# Fitting a nanobody to a SnoaL-like protein

An aspartate on a loop of the target meets a tryptophan, a threonine and an arginine of the starting nanobody. The target is a SnoaL-like domain-containing protein from Actinomycetes. All structures and binding effects here come from computation, with nothing measured.

Target sequence: MARLERVEAELALQRLAHNYCVAADGRDLPLWRSVWASEAVWETSADPDYIFTGIDAICVAVQRQWETFPVMQHGTVNQVLDIGSGSATGRCDVIIHVQLPDGGWITGGGTYEDRYERSDSGWRIGRRRVTAAFDLGPLSEVRP

Starting nanobody, the first lead: EVQLVESGGGLVQAGGSLRLSCVASGITEPLKAAAWYRQPPGNERDWVATIVKDEPRYADSVKGRFTVSRDNAKNTLYLQMNSLEPEDTATYYCWDYRRLIWGQGTLVTVSS

Here is the predicted structure of the unmutated complex.
Amino acid sequence: MARLERVEAELALQRLAHNYCVAADGRDLPLWRSVWASEAVWETSADPDYIFTGIDAICVAVQRQWETFPVMQHGTVNQVLDIGSGSATGRCDVIIHVQLPDGGWITGGGTYEDRYERSDSGWRIGRRRVTAAFDLGPLSEVRP
Amino acid sequence: EVQLVESGGGLVQAGGSLRLSCVASGITEPLKAAAWYRQPPGNERDWVATIVKDEPRYADSVKGRFTVSRDNAKNTLYLQMNSLEPEDTATYYCWDYRRLIWGQGTLVTVSS
Repeated sequence: MARLERVEAELALQRLAHNYCVAADGRDLPLWRSVWASEAVWETSADPDYIFTGIDAICVAVQRQWETFPVMQHGTVNQVLDIGSGSATGRCDVIIHVQLPDGGWITGGGTYEDRYERSDSGWRIGRRRVTAAFDLGPLSEVRP
Repeated sequence: EVQLVESGGGLVQAGGSLRLSCVASGITEPLKAAAWYRQPPGNERDWVATIVKDEPRYADSVKGRFTVSRDNAKNTLYLQMNSLEPEDTATYYCWDYRRLIWGQGTLVTVSS
């Protein structure tokens, strides 16, 4: 892989991780669709009932989150990539703040283990798997 | 398949008490963020109580009368309802915030 092509791929994959968070938190369905490959798999939990296959199921799943949580904020950091000629793998850590319908808050996090695919339209997430997930408890109950 | 099954509803006189249970089956991770909602006849579902880990929150209308708790060993969420009033009449539903699923509901009727 040429040096420039490698650098462009790294920047594109970083943008993809940013766009996942921006789309989920901003309720931007077109941007959300653009993040995923058409046959992508989103594994939101170790529970097999929360594995969503295909772009349509992934879009339905995030819309259920939007209907449930008034506010979400995701941040991803510590991206490490292994880039091939038409595919890549990677991992990043995620920090999540989620408001509940009752006004309370949950802070949590975990690790995303990803596979990426390159197509004519650019790089897309082929699979995102959440691992090592944790919750820190309600922010509204935290005291100095 | 994950399922939530409520039980413990019934007919009770005003001032009485009931304990509701919500048993989760088919789960591989414990209930971490769960809630009770209720739907009075002819009305929308209203939030009653939430528990995240072991920290409860309550709607103002039930504070001091209702207690939400969880037993991870039994995969069960509880709602202890004391000093019941006719306005507490509703179908009570268990909700899992992580899995975004409801139980089938259990009817509570409080007579005056």

Positions run sequentially along each chain, without antibody numbering. Every mutation is in the binder.

## 1. Position 50

The binder's T50, in CDR2, hydrogen-bonds to that aspartate, the target's D102. Which way does T to K at position 50 shift predicted affinity?

Sharply downward, with no reliable pose. Although lysine complements aspartate's charge, it is probably too long to replace threonine's short-range hydrogen bond.

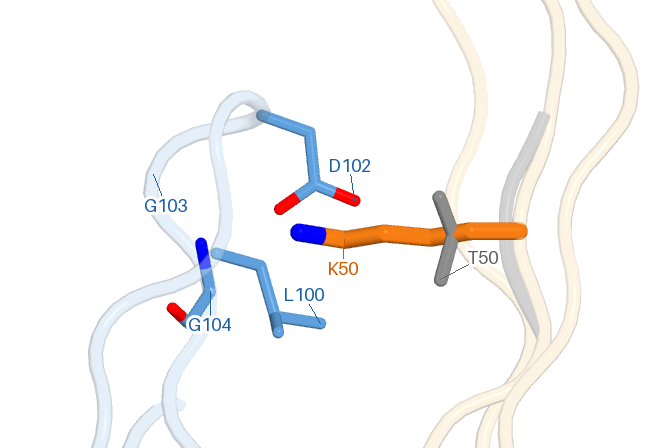
T to K at position 50, overlaid on the earlier pose near the target's D102, with the old side chain gray, the new orange and target residues blue. Throughout, dashed lines are the polar contacts of just the one model drawn; the text counts only contacts that most of the models share.

## 2. Position 98

In CDR3, R98 grazes the target's T44, S45 and A133. What happens with R to Y at position 98?

Predicted binding stays about level, so the lead stands. Tyrosine packs against the target's I106 and hydrogen-bonds to D135, apparently without net benefit.

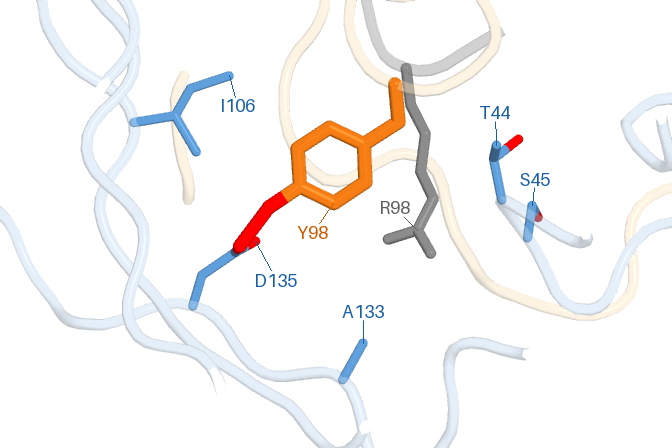
R to Y at position 98, near the target's I106 and D135.

## 3. Positions 27 and 52

The binder's I27 brushes the target's D47, and V52 rests on the target's I106. Do I to K at position 27 and V to L at position 52 tighten or loosen the modelled complex?

They loosen it greatly, leaving no dependable pose. Leucine may crowd the target, or lysine may disturb CDR1; the effects cannot be separated.

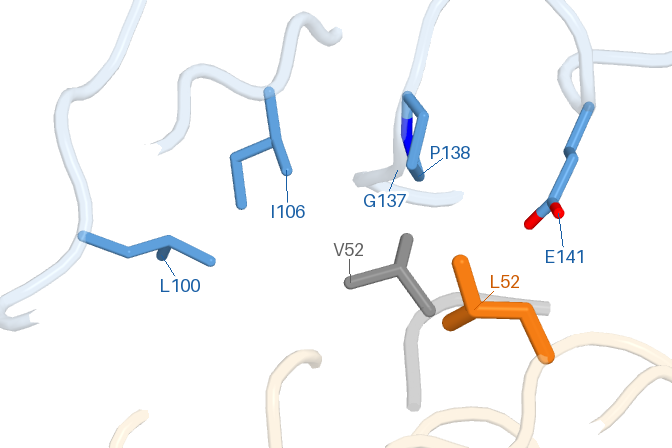
V to L at position 52, near the target's I106 and P138.

## 4. Positions 33 and 100

The binder's A33 skims the target's I106. Its L100 lies against the target's helix at R64, Q65 and T68, plus neighboring F69. Do A to N at position 33 and L to N at position 100 hurt?

Yes, predicted binding suffers badly, and placement becomes uncertain. Polar amides plausibly suit these nonpolar contacts poorly, though either could be responsible.

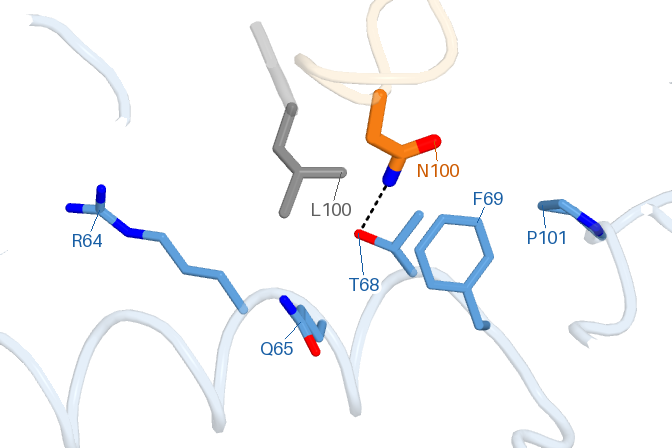
L to N at position 100, near the target's R64, Q65, T68 and F69.

## 5. Positions 26 and 99

The binder's G26 lightly meets the target's D47, while R99 salt-bridges that residue and holds the target's Y50 through packing and a backbone hydrogen bond. Where do G to V at position 26 and R to P at position 99 send affinity?

Far downward in the model, with no trustworthy pose. Proline lacks arginine's charge and backbone NH, and valine restricts a flexible position; either might matter.

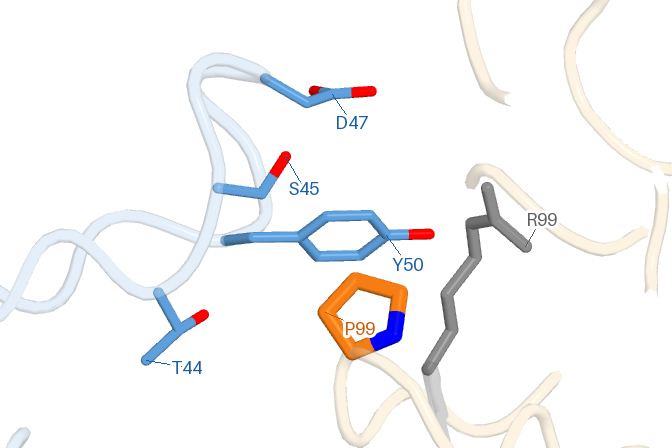
R to P at position 99, near the target's D47 and Y50.

## 6. Position 33

In CDR1, A33 only just reaches the target's I106. What follows from A to V at position 33?

Predicted binding increases, and this becomes the current lead. Valine packs against the target's L100 and I106, probably filling a hydrophobic gap. The binder's K53 also gains a hydrogen bond to the target's D135 backbone.

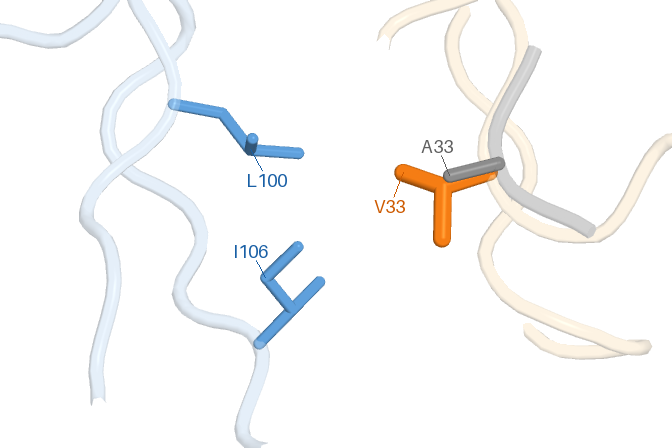
A to V at position 33, near the target's L100 and I106.

## 7. Positions 28 and 32

The binder's T28 has no lasting contact, and K32 grazes the target's D135. Do T to Y at position 28 and K to R at position 32 tighten or loosen the complex?

Neither; the model rates it about the same, and the lead stays. Tyrosine lies along the target's A46, D47 and P48, and arginine salt-bridges D135. The binder's K53 loses its hydrogen bond, perhaps offsetting these gains.

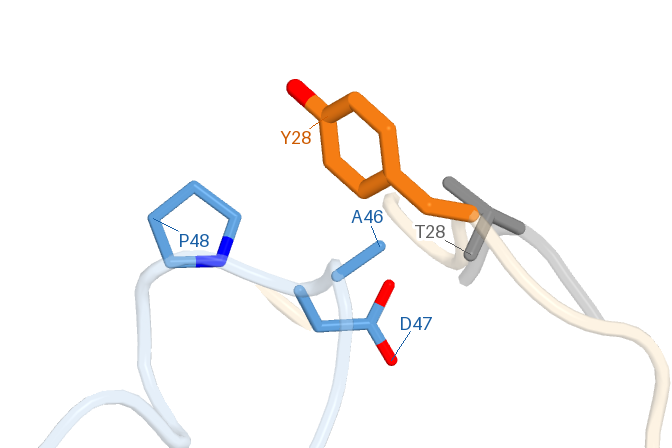
T to Y at position 28, near the target's A46, D47 and P48.

## 8. Positions 53, 57, 97 and 100

The binder's K53 contacts the target's D135, and R57 salt-bridges the target's D102. Its Y97 covers the target's T68, F69, L100 and P101, while its own L100 meets the helix. Is it harmful to combine K to R at position 53, R to Y at position 57, Y to R at position 97 and L to I at position 100?

Yes, predicted binding falls steeply, with no reliable pose. Losing a salt bridge and putting charge against a hydrophobic patch are plausible causes, neither isolated.

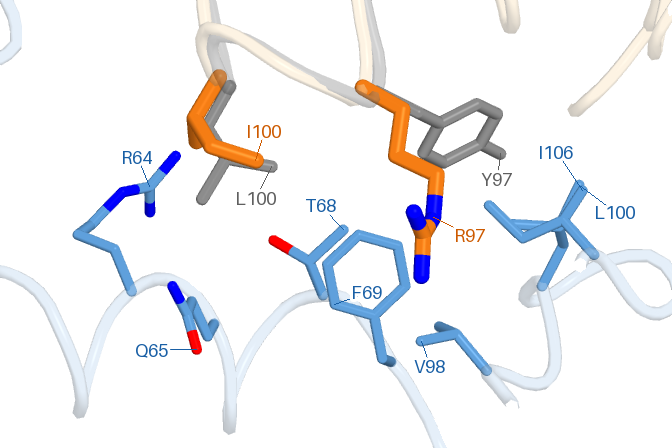
Y to R at position 97 and L to I at position 100, overlaid on the earlier pose near the target's T68, F69 and L100.

## 9. Position 28

The current lead's T28 still makes no sustained contact. Which way does T to Y at position 28, alone, move affinity?

Neither way appreciably, the model predicts, so the lead stands. Tyrosine packs along the target's A46 to P48, with a backbone hydrogen bond to D47. The contacts do not explain the lack of gain.

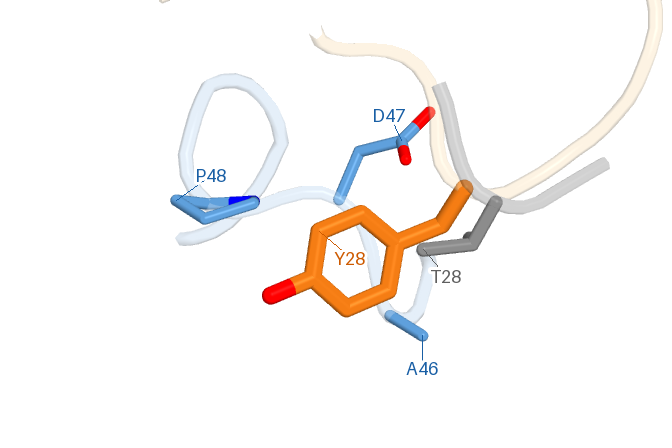
T to Y at position 28, beside the target's A46, D47 and P48.

## 10. Positions 97 and 101

The binder's Y97 sits on the target's patch around F69 and L100, while I101 has no regular partner. What happens with Y to W at position 97 and I to Q at position 101?

Predicted binding decreases severely, and no dependable pose emerges. Tryptophan may be too bulky, or glutamine may unsettle CDR3.

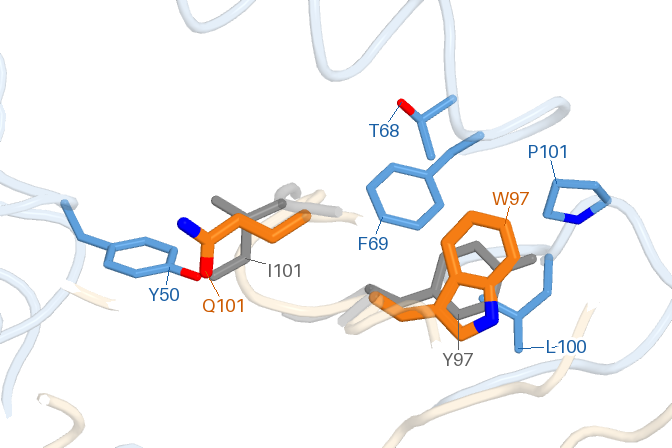
Y to W at position 97 and I to Q at position 101, near the target's F69, L100 and P101.

## 11. Positions 54, 57, 100 and 101

The binder's R57 pairs with the target's D102, and its L100 meets the helix; its D54 and I101 lack steady contacts. Is the complex tighter or looser with D to Y at position 54, R to D at position 57, L to A at position 100 and I to T at position 101?

Much looser in the model, with placement unresolved. Aspartate at 57 could repel the target's D102, and alanine gives up packing, but blame cannot be assigned.

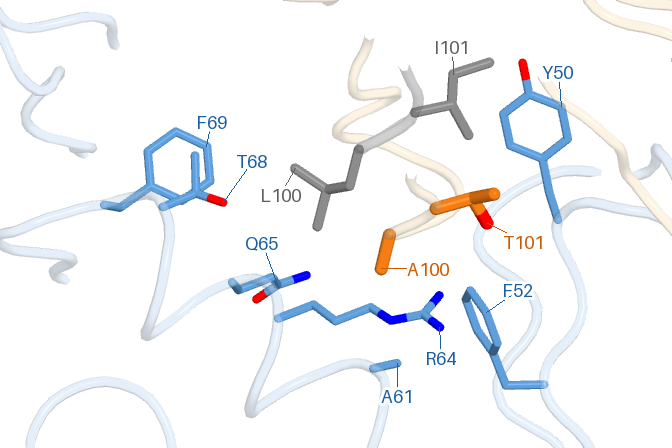
L to A at position 100 and I to T at position 101, near the target's R64, Q65, T68 and F69.

## 12. Positions 55 and 95

The binder's E55 touches the target's P138, near negatively charged E141, and the binder's W95 now only brushes the target's T68. Do E to T at position 55 and W to F at position 95 hurt?

No, they are predicted to help, and both enter the current lead. Threonine keeps the P138 contact without the like charge, while phenylalanine settles against T68. Either could contribute.

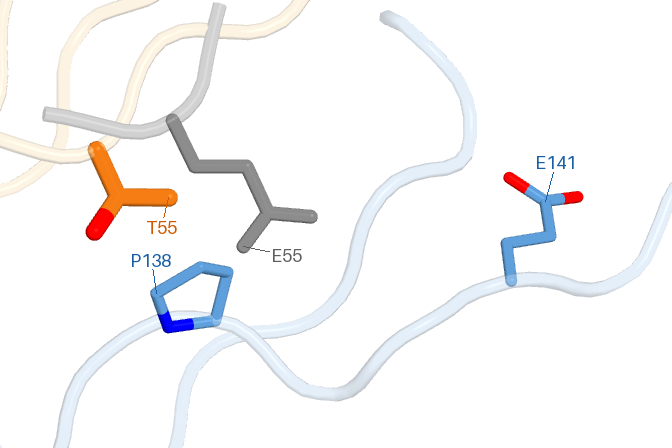
E to T at position 55, near the target's P138 and E141.

## 13. Positions 28 and 95

The binder's T28 now skims the target's D47, and F95 packs against the target's T68. How do T to Y at position 28 and F to W at position 95 shift affinity?

Downward in the model, so neither is kept. Tyrosine engages the target's D47 and P48, but tryptophan scarcely reaches T68. The binder's Y97 also loses its T68 contact, and its V2 stops packing on the target's D49, suggesting poorer seating.

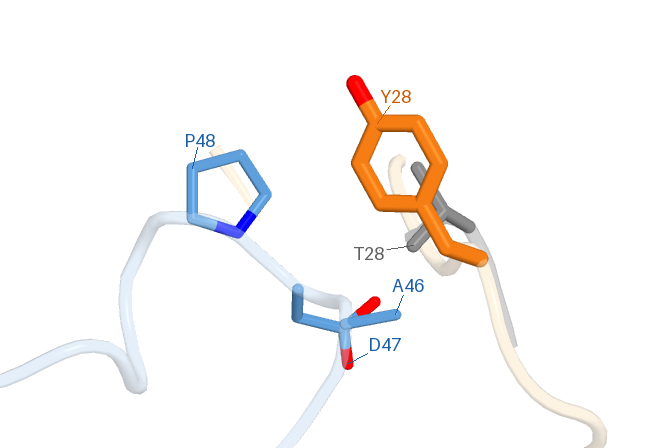
T to Y at position 28, near the target's D47 and P48.

## 14. Position 95

The current lead's F95 rests on the target's T68. What does F to W at position 95 do alone?

Predicted binding decreases, so phenylalanine stays. Tryptophan again only grazes T68, suggesting that the smaller ring fits better and contributed in trial 12.

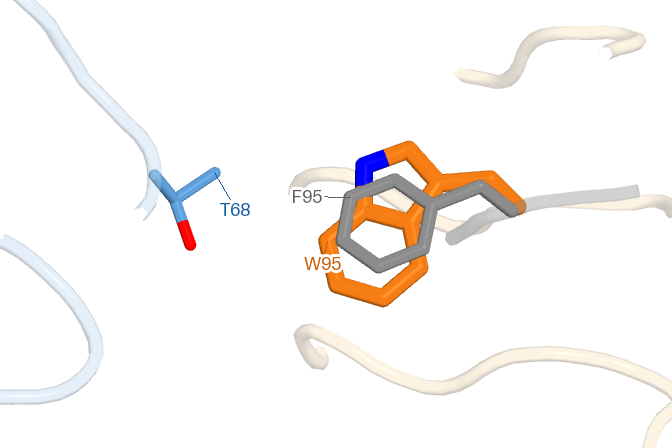
F to W at position 95, beside the target's T68.

## 15. Positions 28, 32, 34 and 100

The binder's T28 and K32 brush the target's D47 and D135 respectively, its A34 has no steady contact, and its L100 meets the helix and F69. Does the complex tighten or loosen with T to Y at position 28, K to R at position 32, A to V at position 34 and L to I at position 100?

It tightens greatly in the model, and all four join the current lead. Tyrosine lines the target's A46 to P48, and arginine salt-bridges D135. Isoleucine keeps the helix but releases F69, while valine makes no lasting target contact. The binder's unchanged E29 now engages the target's S45 to D47.

CDR1 may be better seated, but no single mutation earns the credit, and the first two were neutral together in trial 7.

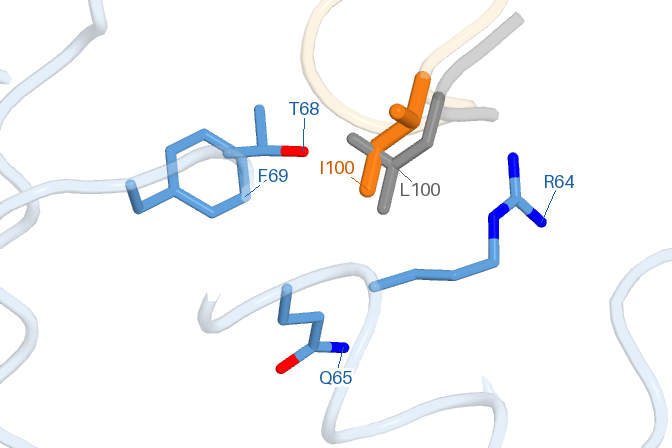
L to I at position 100, near the target's R64, Q65, T68 and F69.

## 16. Positions 28, 33, 34 and 100

The binder's Y28 lines the target's D47 loop, and V33 contacts the target's L100, I106 and D135. Its V34 has no steady partner, and I100 meets the helix. Is there a cost to Y to T at position 28, V to A at position 33, V to M at position 34 and I to L at position 100?

Yes, predicted binding suffers heavily, and the lead stands. Threonine hydrogen-bonds to the target's D47 but loses tyrosine's packing, alanine retains only I106, methionine finds no partner, and leucine regains F69. The binder's E29 loses contacts too, so weaker CDR1 packing is a plausible cause.

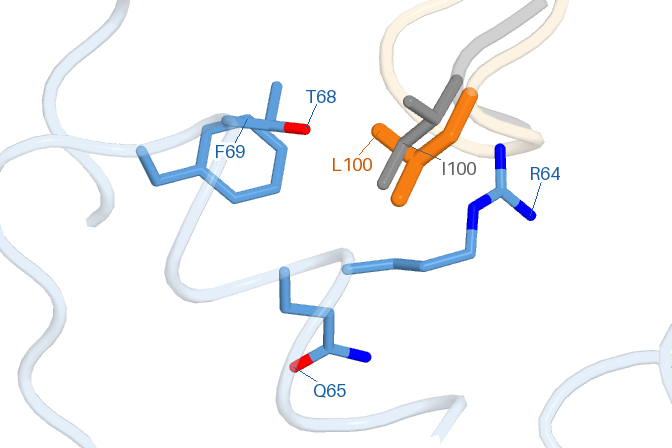
I to L at position 100, near the target's R64, Q65, T68 and F69.

## 17. Position 29

The binder's E29 packs against the target's S45 and A46, hydrogen-bonds to the A46 backbone, and bonds to D47 through its own backbone. Which way does E to Q at position 29 shift predicted affinity?

Steeply downward, so glutamate stays. Glutamine keeps only the packing on A46. A charged carboxylate is probably the stronger hydrogen-bond acceptor for this stretch of backbone.

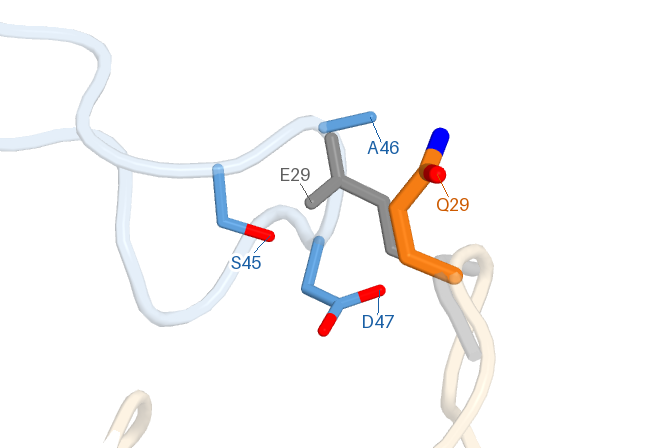
E to Q at position 29, near the target's S45, A46 and D47.

## What does this target want from a binder?

The best design is the lead from trial 15, which also carries the mutations from trials 6 and 12. It has a confidently modelled interface and is predicted to bind far better than the start.

Final nanobody: EVQLVESGGGLVQAGGSLRLSCVASGIYEPLRVVAWYRQPPGNERDWVATIVKDTPRYADSVKGRFTVSRDNAKNTLYLQMNSLEPEDTATYYCFDYRRIIWGQGTLVTVSS

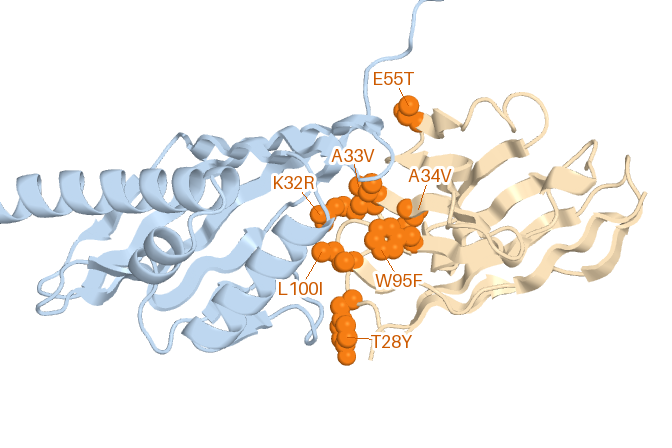
The final complex, with the target pale blue, the binder pale orange and side chains that differ from the start as orange spheres.

The clearest evidence comes from single mutations. The predictions favor binder E29 against the target's S45 to D47 loop, hydrophobic V33 on the target's L100 and I106, short, polar T50 beside its D102, and F95 over tryptophan.

Less directly, they favor positive charges facing the target's aspartates: binder R57 at D102, R99 at D47, and R32 at D135. The binder's Y97 covers the target's hydrophobic patch around F69, I100 meets the helix, and V52 rests on I106. Binder Y28, V34 and T55 appear in gains only alongside other mutations.

The predictions argue against lysine at binder position 50, glutamine at 29, and a return to alanine at 33 or tryptophan at 95. More tentatively, they discourage removing the charge at 57 or 99, charged or bulkier residues at 97, and small or polar ones at 100.